Side-chain swaps in a nanobody against acylphosphatase

The target is an acylphosphatase from Bacteroidota, with the sequence: MTALQITISGRVQGVGFRYYIFRAAQELRIKGIIKNLPDGKVYIEAEGDPQNIEIFLEKCREGPPLAYVTHIHITECLPSGYNDFRVAYGY

The starting nanobody, numbered sequentially along its chain, is: EVQLVESGGGLVQPGGSLRLSCAASGFNVRLWAIAWFRQAPGKEREGVSGIRTIDDSIYYADSVKGRFTISSDNAKNTVYLQMNSLRPEDTAVYYCARLVTNDLSTLTPEQVRYWGKGTLVTVSS

This is the structural model for those sequences.
Amino acid sequence: MTALQITISGRVQGVGFRYYIFRAAQELRIKGIIKNLPDGKVYIEAEGDPQNIEIFLEKCREGPPLAYVTHIHITECLPSGYNDFRVAYGY
Amino acid sequence: EVQLVESGGGLVQPGGSLRLSCAASGFNVRLWAIAWFRQAPGKEREGVSGIRTIDDSIYYADSVKGRFTISSDNAKNTVYLQMNSLRPEDTAVYYCARLVTNDLSTLTPEQVRYWGKGTLVTVSS
Repeated sequence: MTALQITISGRVQGVGFRYYIFRAAQELRIKGIIKNLPDGKVYIEAEGDPQNIEIFLEKCREGPPLAYVTHIHITECLPSGYNDFRVAYGY
Repeated sequence: EVQLVESGGGLVQPGGSLRLSCAASGFNVRLWAIAWFRQAPGKEREGVSGIRTIDDSIYYADSVKGRFTISSDNAKNTVYLQMNSLRPEDTAVYYCARLVTNDLSTLTPEQVRYWGKGTLVTVSS
């Protein structure tokens, strides 16, 4: 089990990013949460199998077609024990 | 299992060059922040250089800028440190490290999740 806090910078809001990542999380059995931040970044907490977490990071780097990722900040952390992957609204 | 294996250390004269290699296994170096630290005798480990290939970020400590170059070969899962214009004060054990965070603005030992075993570099006439 690997758990990450991920912050993604660039043109990543208003481009379908959260839905794109939600689908990737479902396919990769990643649990956690994704939300837009007030400063235009996207924040993710993700936990899952180490190999699937690496594939998930590749998805974060790619983004959907209209997105443009300029920076990805990650921090390894202890798992929070999420049961699903959720999209948080508001912001 | 995550492993980091350094090689390429040795004895070199001032003004000489060495290339250090850090062969990684158990993770993809492309996706994580990898850094070189060094520890001179009687001193604390200090950050030298770091690389984050996923967004093309590189950091150098002021003491090595212009002399050292960090790079990666993602196909070989290996990170390199090219050290040129070596000085006696560069003498240290050099450690490869994977960081718990990919913040490269400052490199401190507290950021390290996994350490390599180190490779000795001696710069002496």

All structures and binding effects described here, however plausible, are computed predictions rather than measurements.

D55N in the binder's CDR2 loop produces much tighter predicted binding than the starting design. The aspartate makes a hydrogen bond to the target's H71. The asparagine instead rests against H71 and hydrogen-bonds to the backbone of neighbouring I72, while the binder's R113 gains close contact with target E76. An amide can donate a hydrogen bond, which a charged carboxylate cannot, and this probably suits the exposed backbone of a target strand. D55N is carried forward.

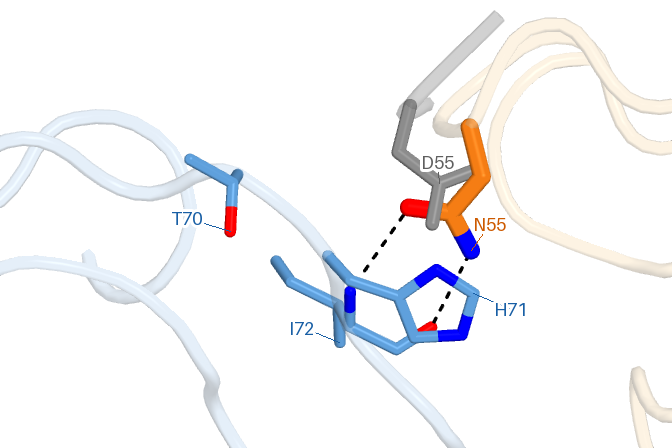
D55N beside target T70, H71 and I72, with the old side chain in gray, the new one in orange and target residues in blue. Here and below, any dashes link polar atoms that lie close in one sampled model; the text goes by what most predictions agree on, which may be fewer bonds.

A design with L99I and T101I in CDR3 is expected to bind far less readily than the best design so far. Binder L99 only grazes target E76, but T101 hydrogen-bonds to the backbone of target I74 and to T75, against which it also sits. With both swaps, the model cannot place the binder reliably. Losing the threonine hydroxyl is a plausible cause, though this design cannot separate the two changes. Neither is kept.

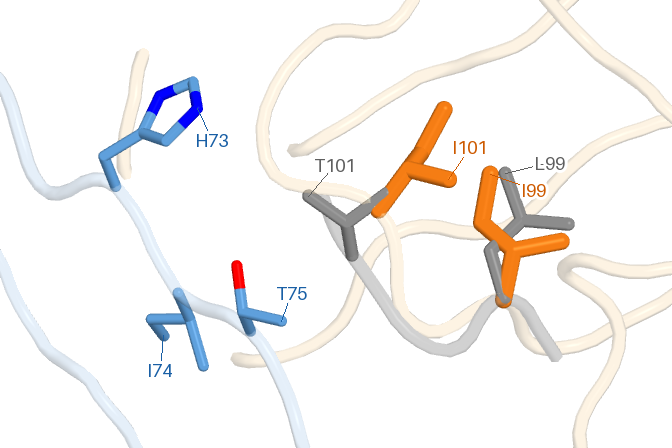
L99I and T101I with target H73, I74 and T75.

According to the structural model, S57T in CDR2 greatly decreases binding. Neither serine nor threonine keeps a steady contact with the target, so direct contacts do not explain the result. Elsewhere, the binder's R30 comes close to the target's R61, and repulsion between these positive charges may contribute. Serine stays.

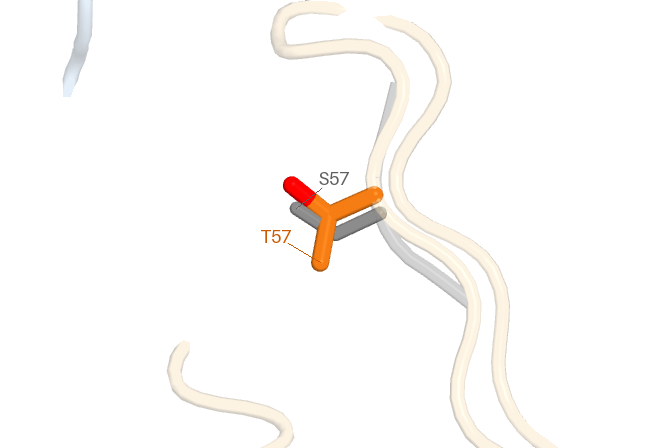
S57T, with no target residue near enough to be drawn.

W32Y in CDR1, compared with the best design so far, produces much looser predicted binding. The binder's tryptophan lies against target L4, I74 and E76, all in strands, and hydrogen-bonds to E54 on a helix. Tyrosine only brushes E54 and E76. Although it is also aromatic, its single ring seems unable to span helix and sheet as the broader indole does. Tryptophan stays.

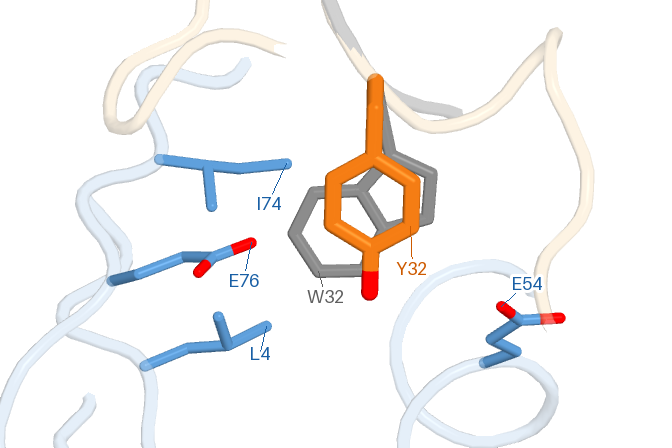
W32Y with target L4, E54, I74 and E76.

The I54Y variant, altered in CDR2, is predicted to bind less readily than the best design so far. The binder's isoleucine nestles against target R61 and I72. Tyrosine keeps the R61 contact and hydrogen-bonds to the I72 backbone, but the binder's N55 loses its own bond to that backbone and its contact with H71. The larger ring appears to gain its bond at its neighbour's expense, and the swap is dropped.

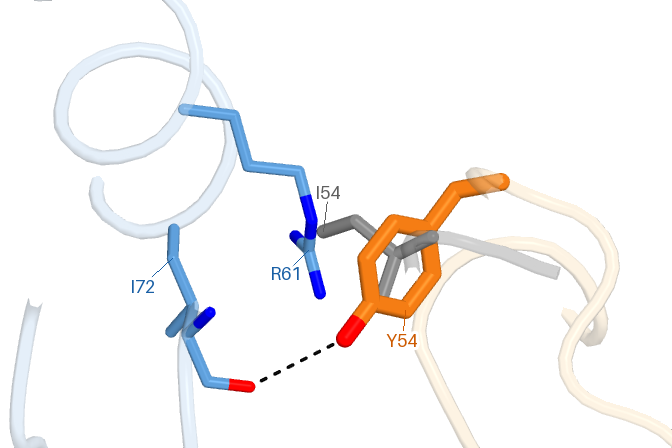
I54Y with target R61 and I72.

In the model, I54S greatly decreases binding. Serine hardly reaches target R61 and gives up the contact with I72. Binder N55 again loses its hold on H71 and I72, and binder L31 loses contact with target E54. New hydrogen bonds, from binder R52 to target H71 and the I72 backbone and from binder D103 to target H73, do not compensate. Isoleucine stays, probably having the size and shape to fill this spot while leaving N55 in place.

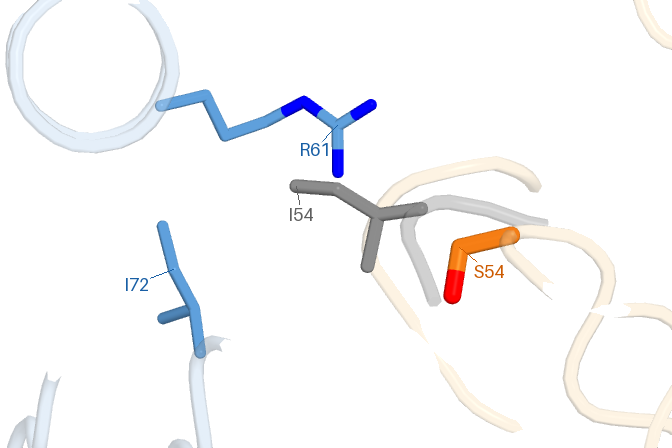
I54S with target R61 and I72.

Together, W32Y and I54F produce much looser predicted binding than the best design so far. Phenylalanine retains the isoleucine's contacts with target R61 and I72, but tyrosine keeps only I74 among the tryptophan's partners. Binder R30 also approaches the like-charged target R61. Since W32Y alone causes a large loss, this design tells us little about phenylalanine at position 54. Both swaps are discarded.

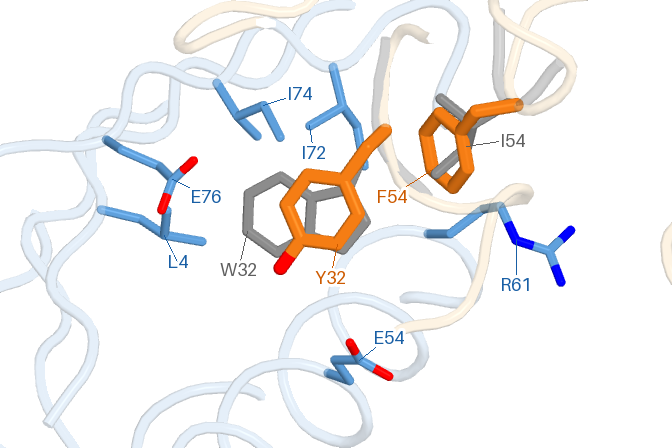
W32Y and I54F with target L4, E54, R61, I72, I74 and E76.

With T101I alone, the binder is expected to engage the target far less readily. Isoleucine leans on target H73, giving up the threonine's hydrogen bonds to the I74 backbone and T75, along with its close fit against T75. Both side chains are beta-branched, so the missing hydroxyl and added bulk are the likely problems. This swap could account for the earlier loss with L99I and T101I, leaving the effect of L99I unknown. Threonine stays.

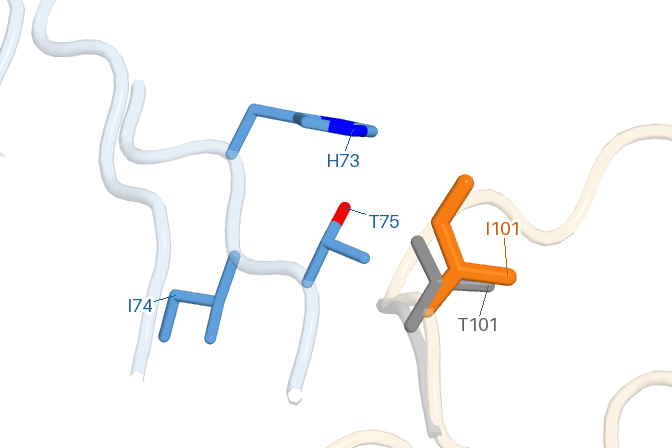
T101I with target H73, I74 and T75.

According to the structural model, F27G with L31N in CDR1 sharply decreases binding. Binder F27 has only a glancing contact with target E54, whereas L31 lies against E54 and E58. The variant has no dependable bound position. Glycine may loosen the loop, and asparagine removes a nonpolar surface from the target helix, but their effects cannot be told apart. Neither is kept.

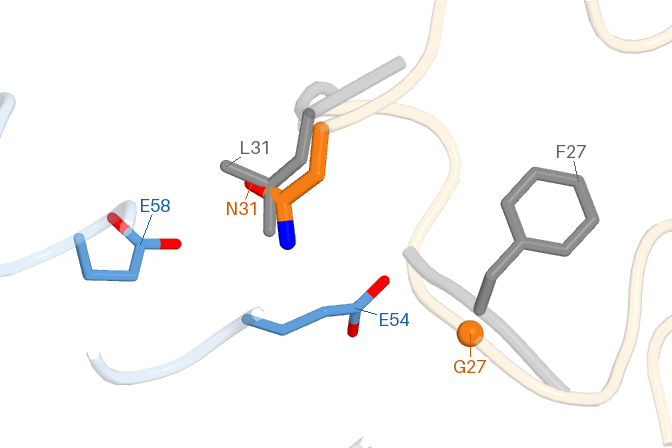
F27G and L31N, laid onto the earlier design's pose, with target E54 and E58.

W32S, compared with the best design so far, produces much looser predicted binding. No convincing complex emerges once the tryptophan's contacts with target L4, I74 and E76 and its hydrogen bond to E54 are removed. Serine is polar but tiny, and presumably leaves the space between these residues empty. The swap is dropped.

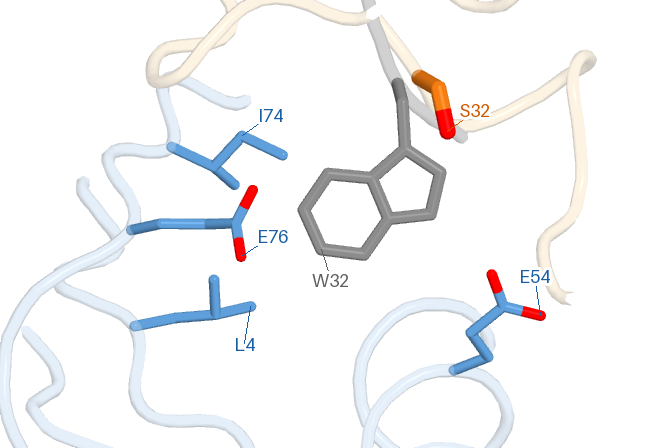
W32S, laid onto the earlier design's pose, with target L4, E54, I74 and E76.

The F27W variant is predicted to bind far less readily than the best design so far. Both rings merely skim target E54, so the contacts offer no explanation. A phenylalanine here often supports the fold of CDR1, and a bulkier ring might disturb it, but that is conjecture. Phenylalanine stays.

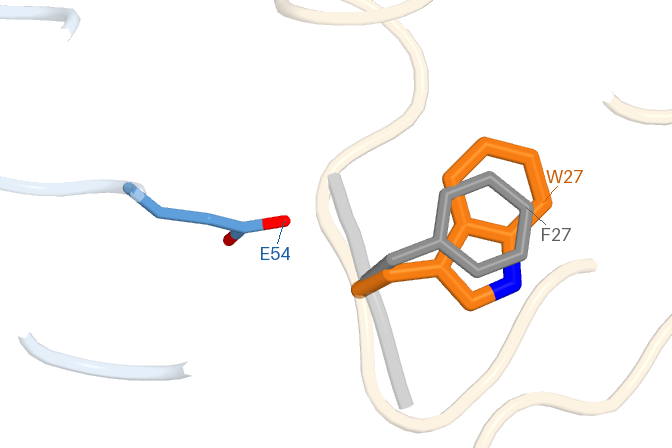
F27W with target E54.

In the model, N102L in CDR3 greatly decreases binding. The binder's asparagine hydrogen-bonds to the backbone of target I72 and I74, lies against H73 and I74, and pairs its own backbone with that of I74. With leucine, the binder's placement becomes uncertain. Leucine is similar in size but has no amide, which suggests that the side-chain hydrogen bonds fasten this loop to the target strand. Asparagine stays.

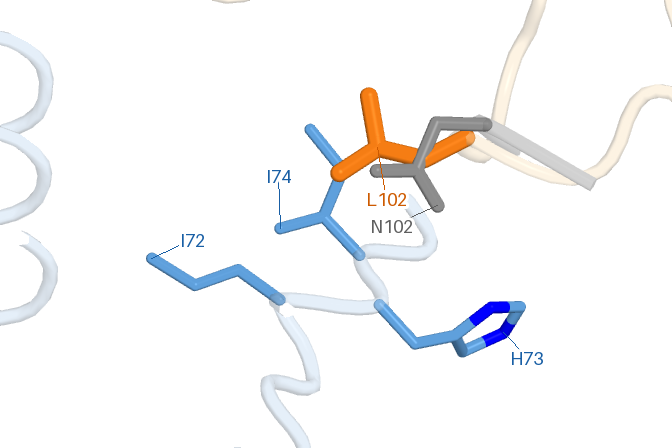
N102L, laid onto the earlier design's pose, with target I72, H73 and I74.

R52K and T53K in CDR2 together produce tighter predicted binding than the best design so far. The binder's R52 scarcely meets target H71, whereas K52 hydrogen-bonds to it. Position 53 has no lasting target contact as either threonine or lysine. The new bond is the visible difference, but the gain could also come from removing the bulky arginine or from an indirect effect of K53. Both swaps are carried forward, joining D55N.

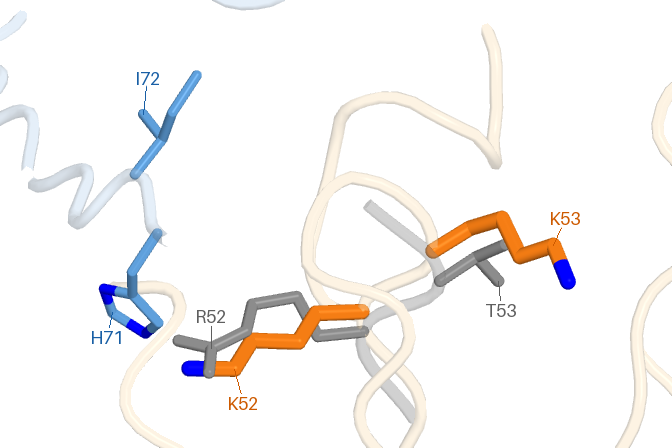
R52K and T53K with target H71 and I72.

The L31V variant is expected to bind less readily than this new best design. The binder's leucine lies against target E54 and E58, while valine touches E54 and L57 and loses E58. Glutamates have nonpolar stems beneath their charged tips, and the longer leucine probably covers these better. Leucine stays.

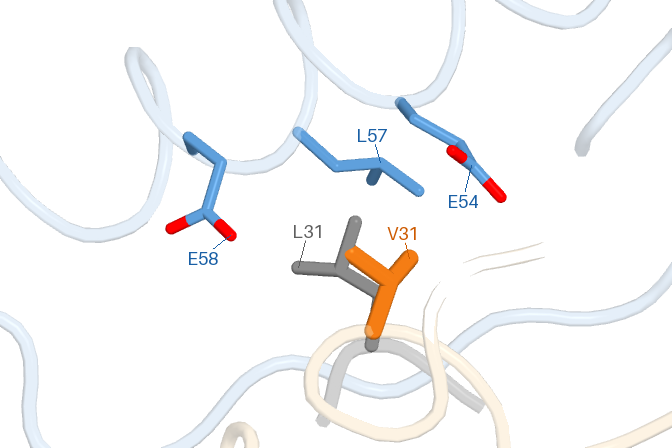
L31V with target E54, L57 and E58.

According to the structural model, N55L greatly decreases binding. Leucine still rests against target H71 and I72, but cannot make the hydrogen bonds that N55 now forms with H71 and the I72 backbone. Binder K52 also loses its bond to H71, and binder N28 its side-chain bond and close fit with target E54, although W32 gains contact with target I74. Asparagine outperforms both aspartate and leucine, which points to a need for a neutral hydrogen-bond donor. It is retained.

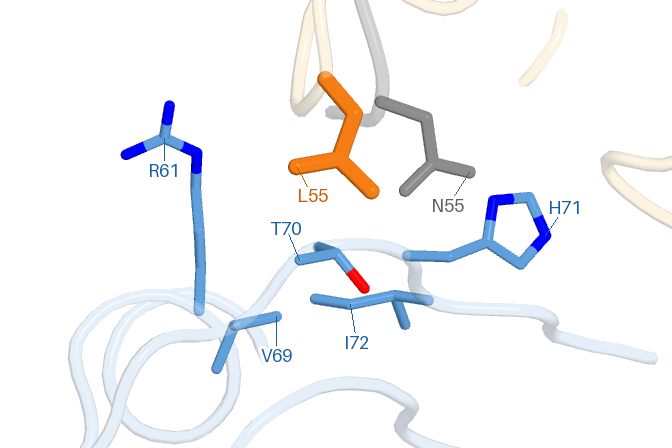
N55L with target R61, V69, T70, H71 and I72.

N28Y with L31N in CDR1, compared with the best design so far, produces much looser predicted binding. Tyrosine keeps position 28's backbone hydrogen bond and close contact with target E54, but loses the side-chain bond. N31 trades the leucine's nonpolar contacts for hydrogen bonds to target E54, its backbone and E58, and touches L57. Binder W32 also settles against E54. Added hydrogen bonds need not help, since polar groups must shed water to form them, but neither swap can be blamed individually. Both are discarded.

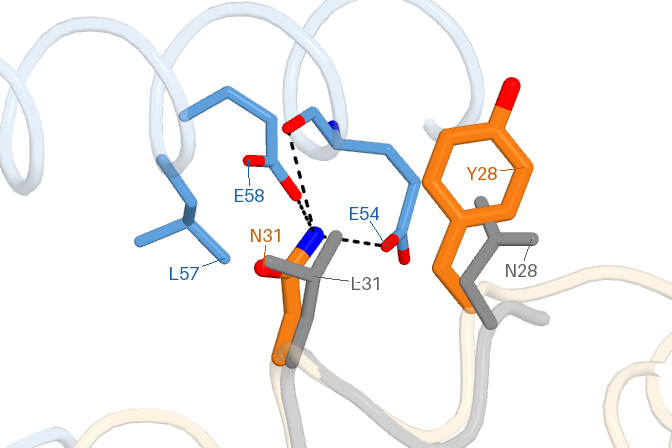
N28Y and L31N with target E54, L57 and E58.

The L31R variant is predicted to bind far less readily than the best design so far. Arginine might seem a natural partner for target E54 and E58, yet the model finds no reliable arrangement for the complex. Taken with the valine result, this suggests that leucine's fit against the helix matters more here than an opposite charge. Leucine stays.

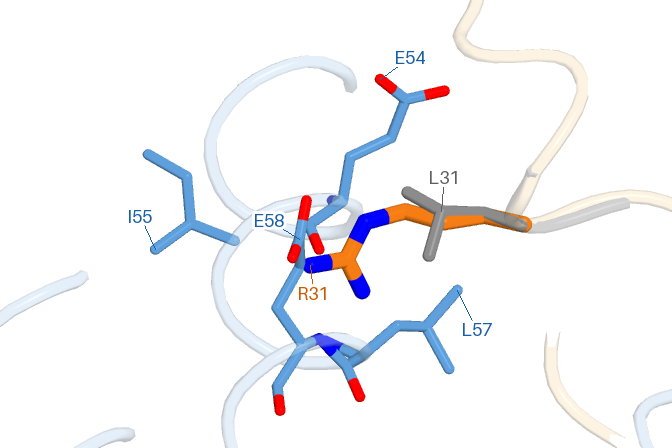
L31R, laid onto the earlier design's pose, with target E54, I55, L57 and E58.

In the model, K52A increases binding. The binder's lysine hydrogen-bonds to target H71, while alanine makes no steady contact, and binder T101 also loses its bond to target T75. The contacts do not explain the gain, but they show that both bonds are dispensable. Perhaps a small side chain at 52 relieves crowding in CDR2 or avoids the cost of immobilising a long, charged one. K52A is carried forward.

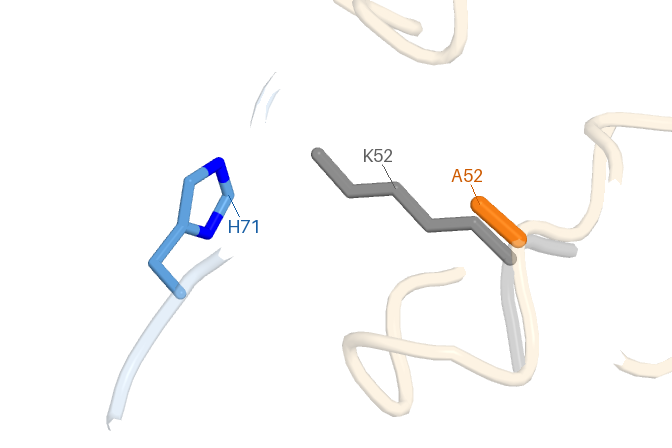
K52A with target H71.

W32Q, compared with the best design so far, produces much looser predicted binding. The binder's tryptophan now lies against target L4, E54, L57 and E76 and hydrogen-bonds to E54. Glutamine makes only faint contact with E54 and L57. It can donate a hydrogen bond, but like tyrosine and serine it lacks the broad indole surface that this spot seems to need. Tryptophan stays.

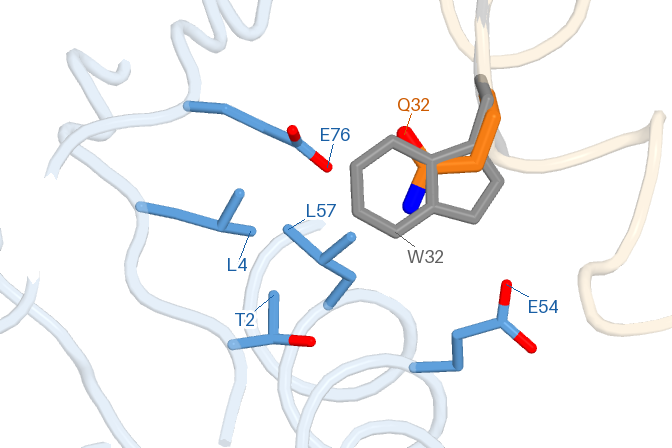
W32Q with target T2, L4, E54, L57 and E76.

The best design overall carries R52A, T53K and D55N, all in CDR2, and is predicted to bind much more tightly than the start. Its modelled interface is confident, and its sequence is: EVQLVESGGGLVQPGGSLRLSCAASGFNVRLWAIAWFRQAPGKEREGVSGIAKINDSIYYADSVKGRFTISSDNAKNTVYLQMNSLRPEDTAVYYCARLVTNDLSTLTPEQVRYWGKGTLVTVSS

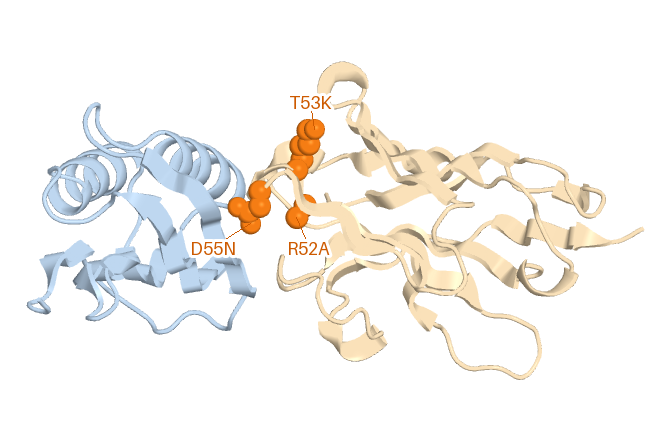
The whole final complex, with the target in pale blue, the binder in pale orange and side chains that differ from the start as orange spheres.

Along the target strand from H71 to E76, the predictions favor compact polar side chains that hydrogen-bond to the backbone. The binder supplies N55 for I72, T101 for I74, and N102 for both, and a nonpolar replacement at any of these positions brings a large predicted loss. Binder V100 pairs backbone to backbone with target E76, which also forms salt bridges with binder R98 and R113, although these three positions were never varied.

Toward the target helix, the predictions favor well-fitted nonpolar side chains: tryptophan at binder position 32 to span target L4, E54, L57 and E76, leucine at 31 against E54 and E58, and isoleucine at 54 against R61. Around them, binder N28 hydrogen-bonds to target E54, and binder R30 forms a salt bridge with target E58.

At binder position 52, alanine is favored over lysine, while the separate contribution of K53 remains unknown. The changes to avoid, by these predictions, are shrinking W32, making L31 shorter or charged, replacing I54 with serine or tyrosine, and returning a negative charge to position 55. Even the conservative swaps F27W and S57T fare poorly, so a position with little or no target contact is not necessarily free to change.